User: Which surface of this copper-binding protein from Phenylobacterium does the nanobody cover?

Target, possibly a single domain: MSSIFGVGVVQAIDVPGGRVTIAYEPIEGINWPAGTMPFQVAKSALLEGVVPGEKVRFRLESQQIADLKPFTPGQNAQGQTPSDRSAAANGAGRRQ

Starting nanobody: EVQLVESGGGLVQPGGSLRLSCAASGFTFSNYFMSWVRQAPGKGLEWIGRIGFLGKTKYNPSLESLVTISRDNSKNTLYLQMNSLRAEDTATYYCARITNTIVVLYSPYGYDVWGQGTTVTVSS

Backbone model:
Amino acid sequence: MSSIFGVGVVQAIDVPGGRVTIAYEPIEGINWPAGTMPFQVAKSALLEGVVPGEKVRFRLESQQIADLKPFTPGQNAQGQTPSDRSAAANGAGRRQ
Amino acid sequence: EVQLVESGGGLVQPGGSLRLSCAASGFTFSNYFMSWVRQAPGKGLEWIGRIGFLGKTKYNPSLESLVTISRDNSKNTLYLQMNSLRAEDTATYYCARITNTIVVLYSPYGYDVWGQGTTVTVSS
């Protein structure tokens, strides 16, 4: 079996380190329980497609994330991430 | 000190174009997604769009044909190009830094640094 798929919520992105921390749901194909851990990505461009707080689907190859994309039920009908809507709706004020 | 400073606002005639700049300092600009947001007088915040650290953009669908977001990581500067401006585009325009970590309180994504804003007035 060459591909393992997971689903989870992005917790953090480490751009210089090429890693994404995901709080993932159980990965049933390998009987792996839910957890939160950093994953190395195969290429840094994968990190640009997602933001913290976003639900994602990811594919693992050789213990690296080889594919990483937003995952939302009915995603084809929407296209926006929660981050995009939160910024528009609630207006984060200045923070320092 | 982490700062974002917008510039380039002012008075412009309907149909005109304007480019806003956002100068970033005090952090590694090339590691962050950045966003533009605006607030018309008496209205709530309206998301314009965001740009990733490698230049990938996403826009508010209602504004997509009117705006272009770009960045120059060598100059630590974010840009917003606006075209075909109309009276309803009168607003204060803000740049904001998107956090690389989930925020605890609400939606897991948020803006952790905001600029002071630059005001654009579209009027004849």
């Amino acid at each position: 079996m060459s591909s393992i798929f997971g689903v989870g919520v992005v917790q953090a992105i480490d751009v210089p380190g090429g890693r994404v921390t995901i709080a993932y749901e159980p990965i049933e194909g390998i009987n792996w329980p839910a957890g939160t851990m950093p994953f190395q990505v195969a290429k840094s461009a994968l990190l640009e497609g997602v933001v913290p707080g976003e639900k994602v689907r990811f594919r693992l190859e050789s213990q690296q994330i080889a594919d990483l994309k937003p995952f939302t039920p009915g995603q084809n009908a929407q296209g926006q991430t929660p981050s995009d809507r939160s910024a528009a709706a609630n207006g984060a004020g200045r923070r320092q | 000190e982490v700062q974002l400073v917008e510039s380039g606002g002012g008075l412009v005639q309907p149909g005109g174009s304007l480019r806003l700049s956002c100068a970033a300092s005090g952090f590694t600009f090339s590691n962050y997604f950045m966003s533009w947001v605006r607030q018309a007088p008496g209205k709530g915040l309206e998301w314009i769009g965001r740009i990733g650290f490698l230049g990938k953009t996403k826009y508010n669908p209602s504004l997509e044909s009117l705006v272009t977001i770009s960045r120059d990581n060598s100059k630590n500067t974010l840009y917003l190009q606006m075209n075909s401006l109309r009276a309803e585009d009168t607003a204060t325009y803000y740049c904001a830094r998107i956090t690389n970590t989930i925020v605890v309180l609400y939606s897991p994504y948020g803006y952790d640094v905001w600029g002071q804003g630059t005001t654009v007035t579209v009027s004849s």

Model: The site joins two stretches of the target. One runs from strand residues V10 to I13 into helical V15 and P16. The other runs from a helical region, S44 to G49, through loop residues V50 to P52 and on to G53. Numbering is sequential along each chain, with no antibody scheme. All structures and binding effects here are computed by a model, not measured. Each mutant is compared with the template, the best design so far.

User: What do the swaps N31F and F33H in CDR1 do?

Model: Predicted affinity rises, and this mutant becomes the template. The starting nanobody has no reliable placement, but now its F31 rests on target V15 and P16. Its H33 lies against target I13 and E48 and hydrogen-bonds to the backbone of L47 and V50. A nonpolar ring plausibly suits the first patch and a polar ring the second, though their contributions cannot be separated.

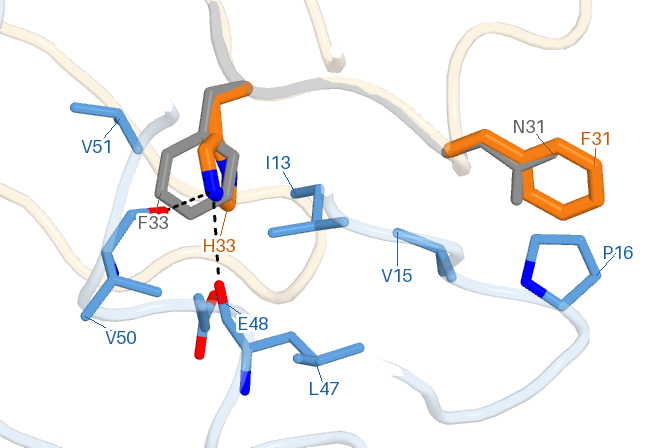
N31F and F33H are shown near target I13, V15, P16 and E48, with old side chains gray, new ones orange and target residues blue. Only one of the repeated predictions is pictured each time, with dashes for its possible hydrogen bonds; the text goes by what most predictions agree on, which may be fewer bonds.

User: What about F31D with H33F?

Model: Predicted binding is reduced, and the model cannot place the mutant with confidence. Aspartate would bring charge to target V15 and P16, while phenylalanine cannot make the side-chain hydrogen bonds of H33. Either could be responsible.

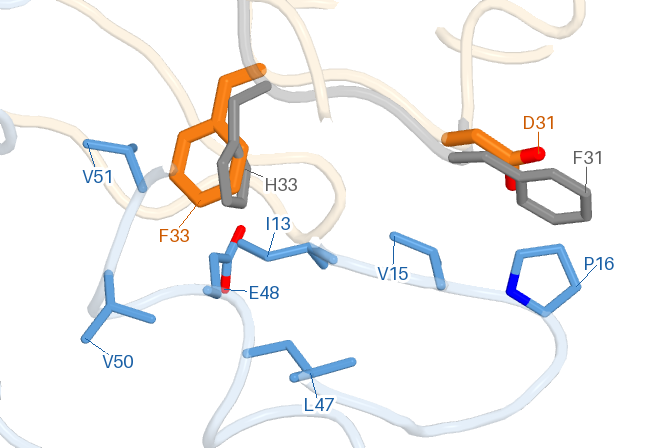
F31D and H33F appear beside target V15, P16, L47 and V50.

User: And H33F with I102Y in CDR3?

Model: This mutant is inferior by the score and has no dependable pose. In the template, I102 pairs backbone to backbone with target Q11 and sits against Q11, P52 and G53. Tyrosine could keep that backbone bond, so the missing histidine is a reasonable suspect.

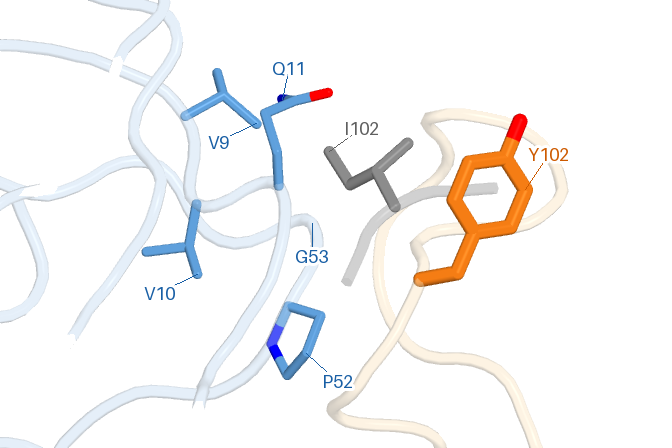
I102Y is shown with target Q11, P52 and G53.

User: How do F31N, H33T and G110N fare?

Model: The modelled interface deteriorates, and the binder shifts. N31 still meets target V15 and P16, but T33 trades all the histidine's contacts for target V51. Binder position 110, previously without a stable partner, just grazes target P52. That probably does little to offset the lost hydrogen bonds and smaller side chains in CDR1.

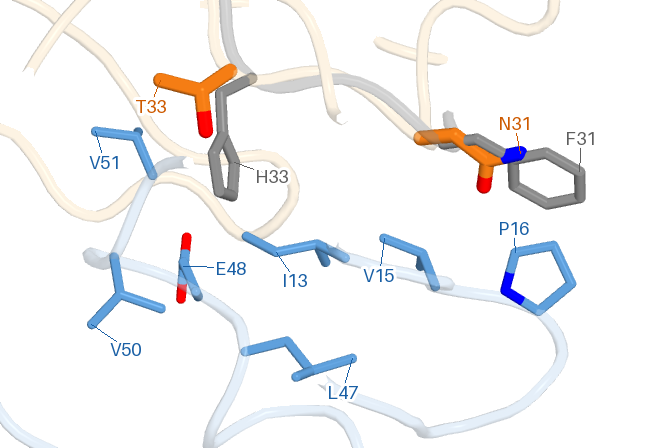
F31N and H33T are drawn with target I13, V15, P16 and V51.

User: What happens with R50I in CDR2 plus I102S?

Model: Predicted affinity falls sharply, with no convincing placement. The template's R50 only brushes target G49 and V51, whereas I102 is well seated on Q11, P52 and G53. Serine may be too small to cover that surface, though removing the arginine could also matter.

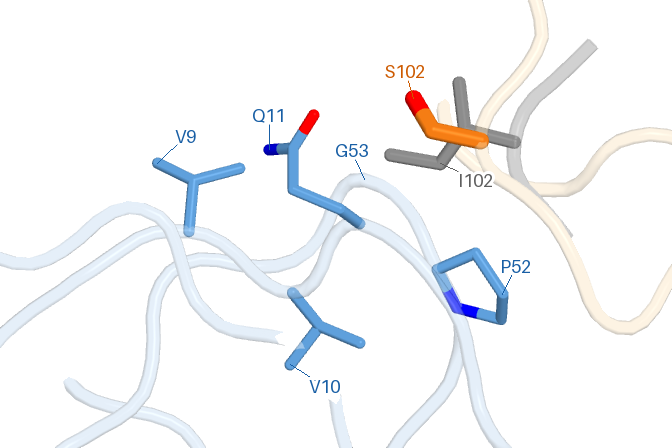
I102S appears next to target V10, Q11, P52 and G53.

User: And R50K with T99I?

Model: The pair is predicted to diminish binding. In a shifted pose, K50 keeps a faint contact with target V51 and exchanges G49 for R95. I99 presses on target P52, which T99 only skims. Closer packing might be expected to help, so these contacts do not explain the result.

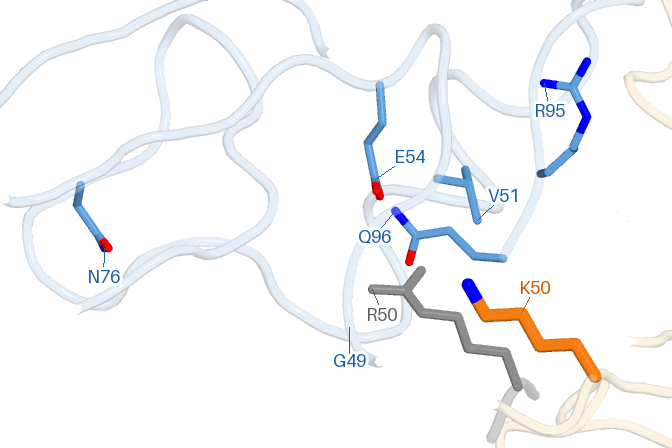
R50K is shown with target G49, V51 and R95.

User: What does H33F do alongside I102N?

Model: Predicted binding is greatly reduced, and the pose becomes uncertain. The drop is larger than for H33F with I102Y, and those mutants differ only at binder position 102. At least alongside F33, a large ring seems to suit the surface around target P52 better than a short amide.

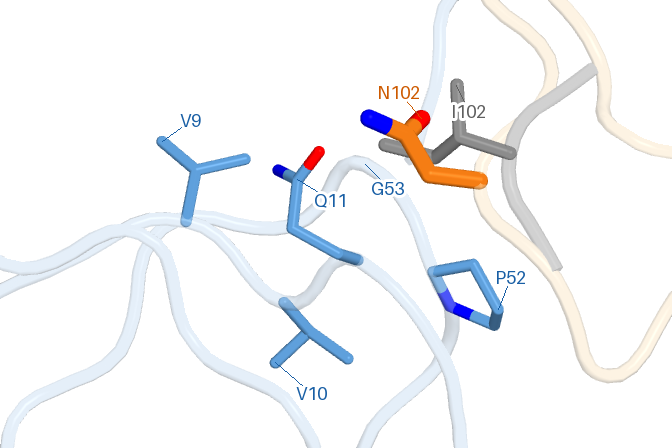
I102N is overlaid on the template's pose near target Q11, P52 and G53.

User: What about V104P, L105G and Y106L in CDR3?

Model: The modelled interface improves, and all three swaps enter the template. None of the old residues holds a steady contact, and of the new ones only L106 reaches the target, lightly, at N90. Direct contacts explain little. The pose moves, so proline's rigidity and glycine's flexibility may be reshaping the loop.

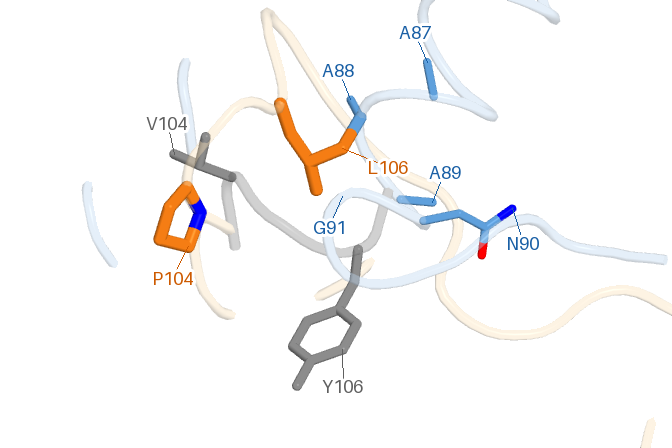
V104P and Y106L are drawn near target A87 to G91.

User: How does the combination of H33I, I102Y and L106P compare?

Model: It is inferior by the score. Y102 keeps the backbone bond to target Q11 and adds P52, which I102 no longer contacts in this template. However, I33 loses the histidine's hydrogen bonds and only skims target E48, V50 and V51, while P106 gives up the light touch on N90. The binder also moves, so framework S84 makes a backbone hydrogen bond to target R95, and binder R86 lies against that same arginine, where like charges may repel.

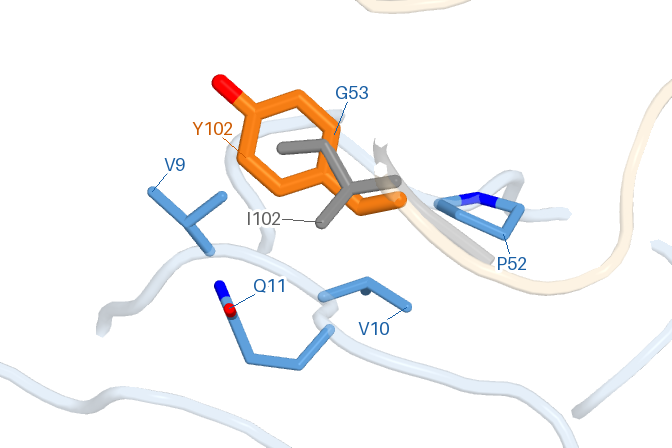
I102Y appears with target V10, Q11, P52 and G53.

User: What follows from L54V, N100Y and I102V?

Model: Predicted affinity falls steeply. Backbone bonds from these positions to target E48, I13 and Q11 survive a shift in pose, and binder F53 gains one to E48. V54 loses the leucine's contact with target A45, Y100 adds V15, and V102 exchanges G53 for P52. The shorter valines may fit less snugly, but the contacts hardly account for so large a drop.

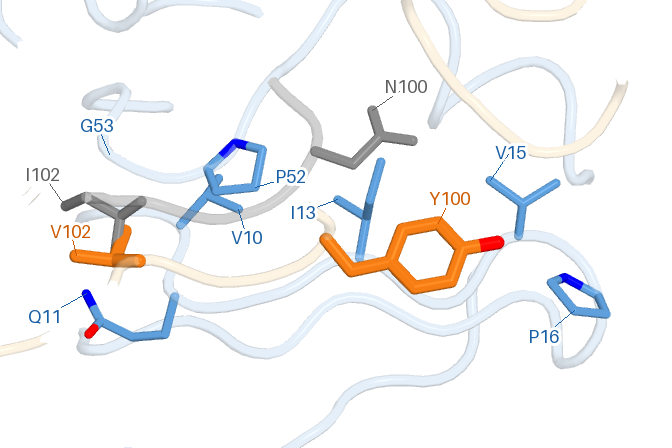
N100Y and I102V are shown along target Q11, I13, V15 and P52.

User: And T99S with I102Y?

Model: Together they are predicted to boost binding, and both are carried forward. The pose adjusts, with S99 grazing target P52 just as threonine does. Y102 retains the backbone bond to target Q11 and covers P52 as well as Q11 and G53. Its broad ring plausibly suits the proline and the exposed backbone at glycine, though S99 may contribute. Unlike the earlier Y102 mutants, this one keeps H33.

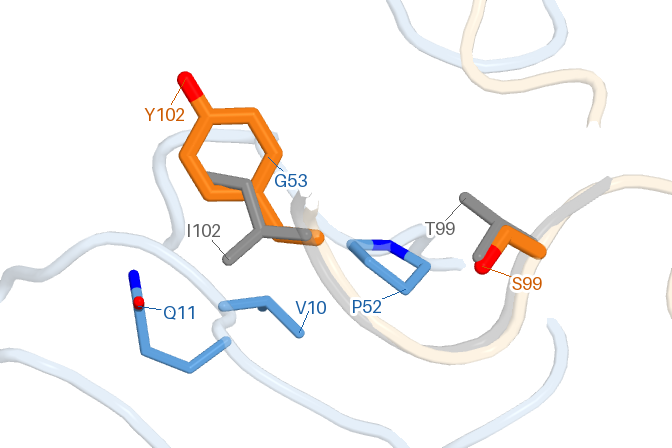
T99S and I102Y are drawn beside target Q11, P52 and G53.

User: What do P108Y and Y109R do?

Model: The mutant is superior by the score and becomes the template. Binder position 108 has no stable target contact before or after, and R109 loses the tyrosine's faint contacts with target A92 and G93. The pose changes, but the contacts offer no clear reason for the gain.

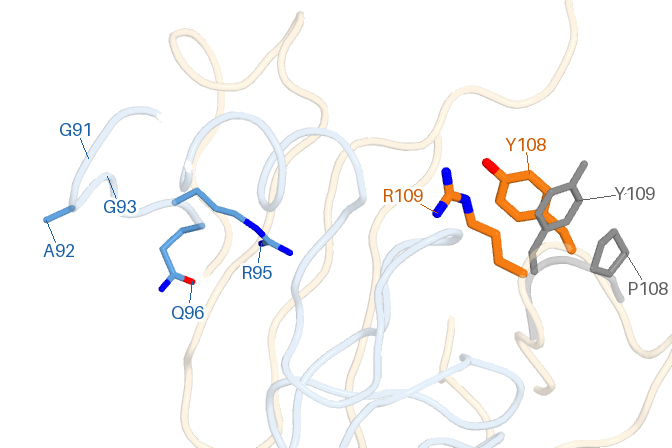
P108Y and Y109R appear with target A92, G93 and R95.

User: How about F53D, S99G and Y102Q?

Model: The modelled interface deteriorates badly, leaving no trustworthy pose. The template's F53 lies on target V15, L47 and E48, so aspartate would put a negative charge beside nonpolar residues and a glutamate. Glutamine also removes the ring covering target P52, and glycine may loosen CDR3.

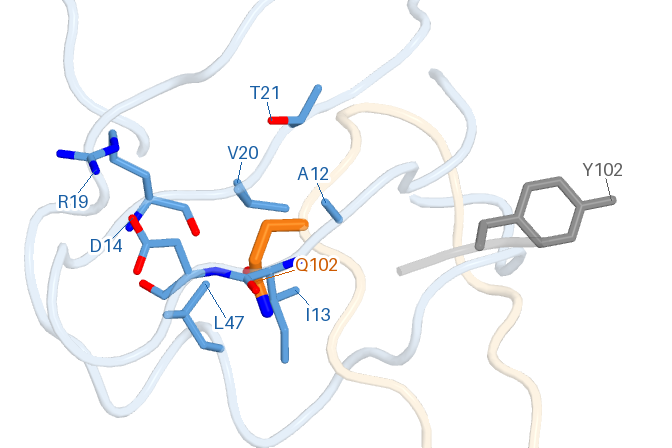
Y102Q is overlaid on the template's pose, with target A12, I13, D14 and T21 drawn.

User: And L54R with Y102R?

Model: Predicted binding is much reduced, and the binder cannot be placed reliably. In the template, L54 rests on target A45 and E48, and Y102 on Q11, P52 and G53. Although arginine could in principle pair with target E48, one or both sites apparently prefer uncharged packing.

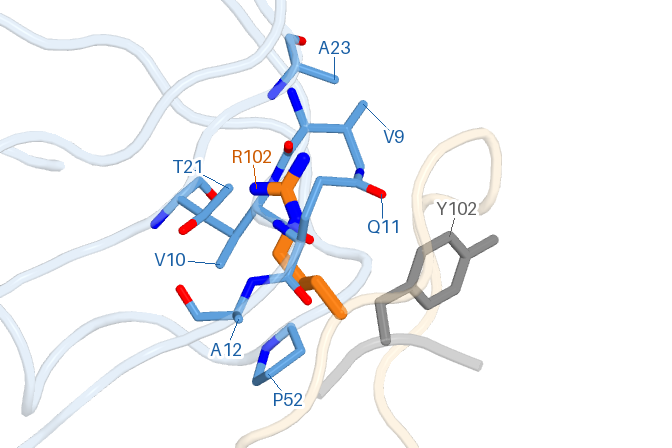
Y102R is laid onto the template's pose near target V10, Q11 and P52.

User: What is the effect of F31I with F53D?

Model: This mutant is far inferior by the score, with no well-defined pose. It removes both binder rings that flank target V15. F53D is shared with another large drop, which casts suspicion on the aspartate without isolating it.

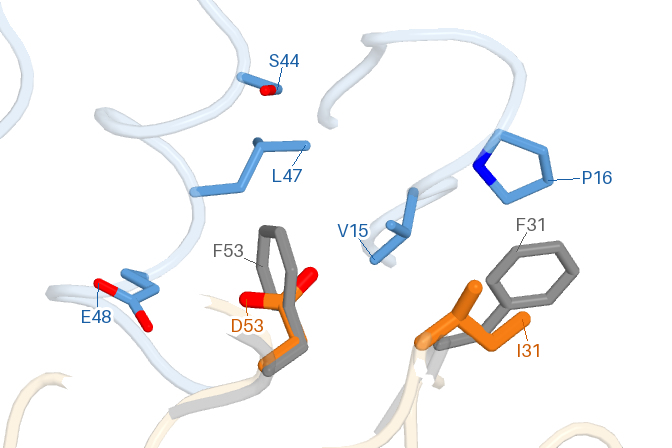
F31I and F53D are overlaid on the template's pose beside target V15, P16, L47 and E48.

User: What about H33R and I98M?

Model: They are predicted to diminish binding markedly. R33 hydrogen-bonds to the backbone of target L47, E48 and V50 but loses the histidine's packing on I13. M98 only brushes target V51, where isoleucine sits firmly, and the shifted binder brings its L54 against target S44. Hydrogen bonding seemingly cannot stand in for a close fit.

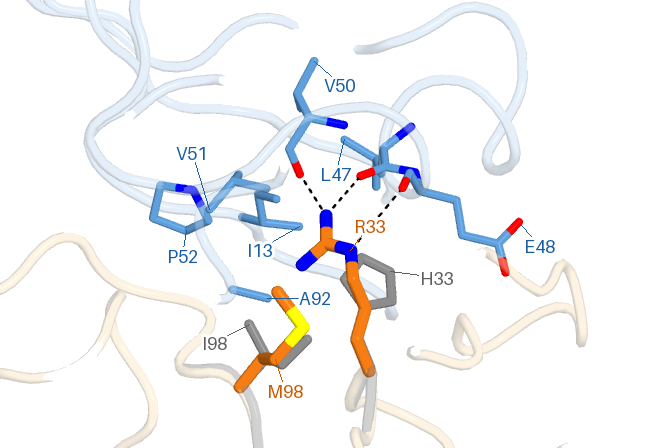
H33R and I98M are shown among target I13, L47, E48, V50 and V51.

User: How do F31N and S99D fare?

Model: Predicted affinity falls a long way. N31 still contacts target V15 and P16, D99 still grazes P52, and a change in pose adds contact between binder Y102 and target V9. With partners so similar, chemistry is the likelier cause: an amide covers a nonpolar patch poorly, and aspartate may be costly to shield from water.

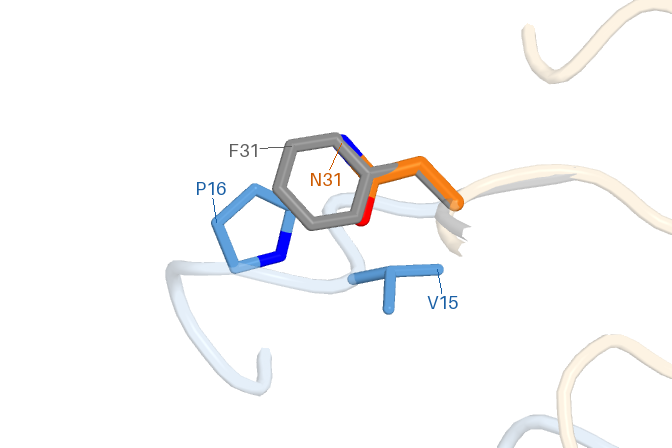
F31N appears against target V15 and P16.

User: And H33I with N100Q?

Model: The modelled interface deteriorates severely. As the binder shifts, I33 keeps only the contact with target E48 and makes no hydrogen bonds. Q100 preserves the backbone pairing with target I13 but loses the asparagine's packing there. Neither side chain now covers I13, which may add to the cost.

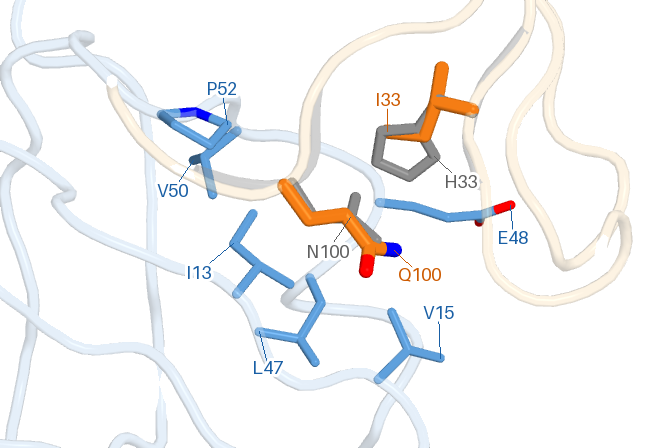
H33I and N100Q are drawn with target I13, L47, E48 and V50.

User: Which design is best overall?

Model: It is the template carrying N31F, F33H, T99S, I102Y, V104P, L105G, Y106L, P108Y and Y109R. Its predicted binding is greatly improved over the start, and its interface is modelled with confidence.

Final nanobody: EVQLVESGGGLVQPGGSLRLSCAASGFTFSFYHMSWVRQAPGKGLEWIGRIGFLGKTKYNPSLESLVTISRDNSKNTLYLQMNSLRAEDTATYYCARISNTYVPGLSYRGYDVWGQGTTVTVSS

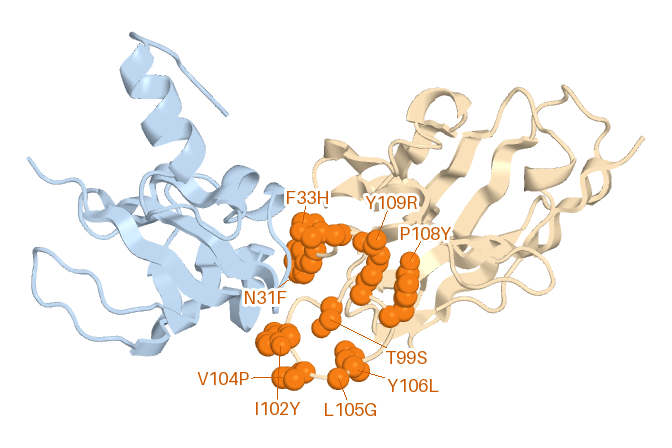
The whole complex shows the target in pale blue and the binder in pale orange, with side chains that differ from the start as orange spheres.

User: What does this target want from a binder?

Model: The predictions favor nonpolar packing around a set of backbone hydrogen bonds, although the swaps come in groups, so individual preferences are inferences. In CDR1, they favor aromatic F31 on target V15 and P16, and H33, whose compact polar ring both packs against I13 and bonds to the backbone of L47 and V50. In CDR2, hydrophobic F53 and L54 cover target V15, A45, L47 and E48, while binder L54, G55 and K56 make backbone hydrogen bonds to E48. In CDR3, I98 rests on target V51, and N100 and Y102 pair with the backbone of I13 and Q11, with the large, uncharged tyrosine also covering P52 and G53. Changes further along that loop can help with little direct contact.

The predictions argue against replacing H33, putting small polar or acidic residues at binder positions 31 and 53, shrinking position 102, or adding charge at 54, 99 or 102.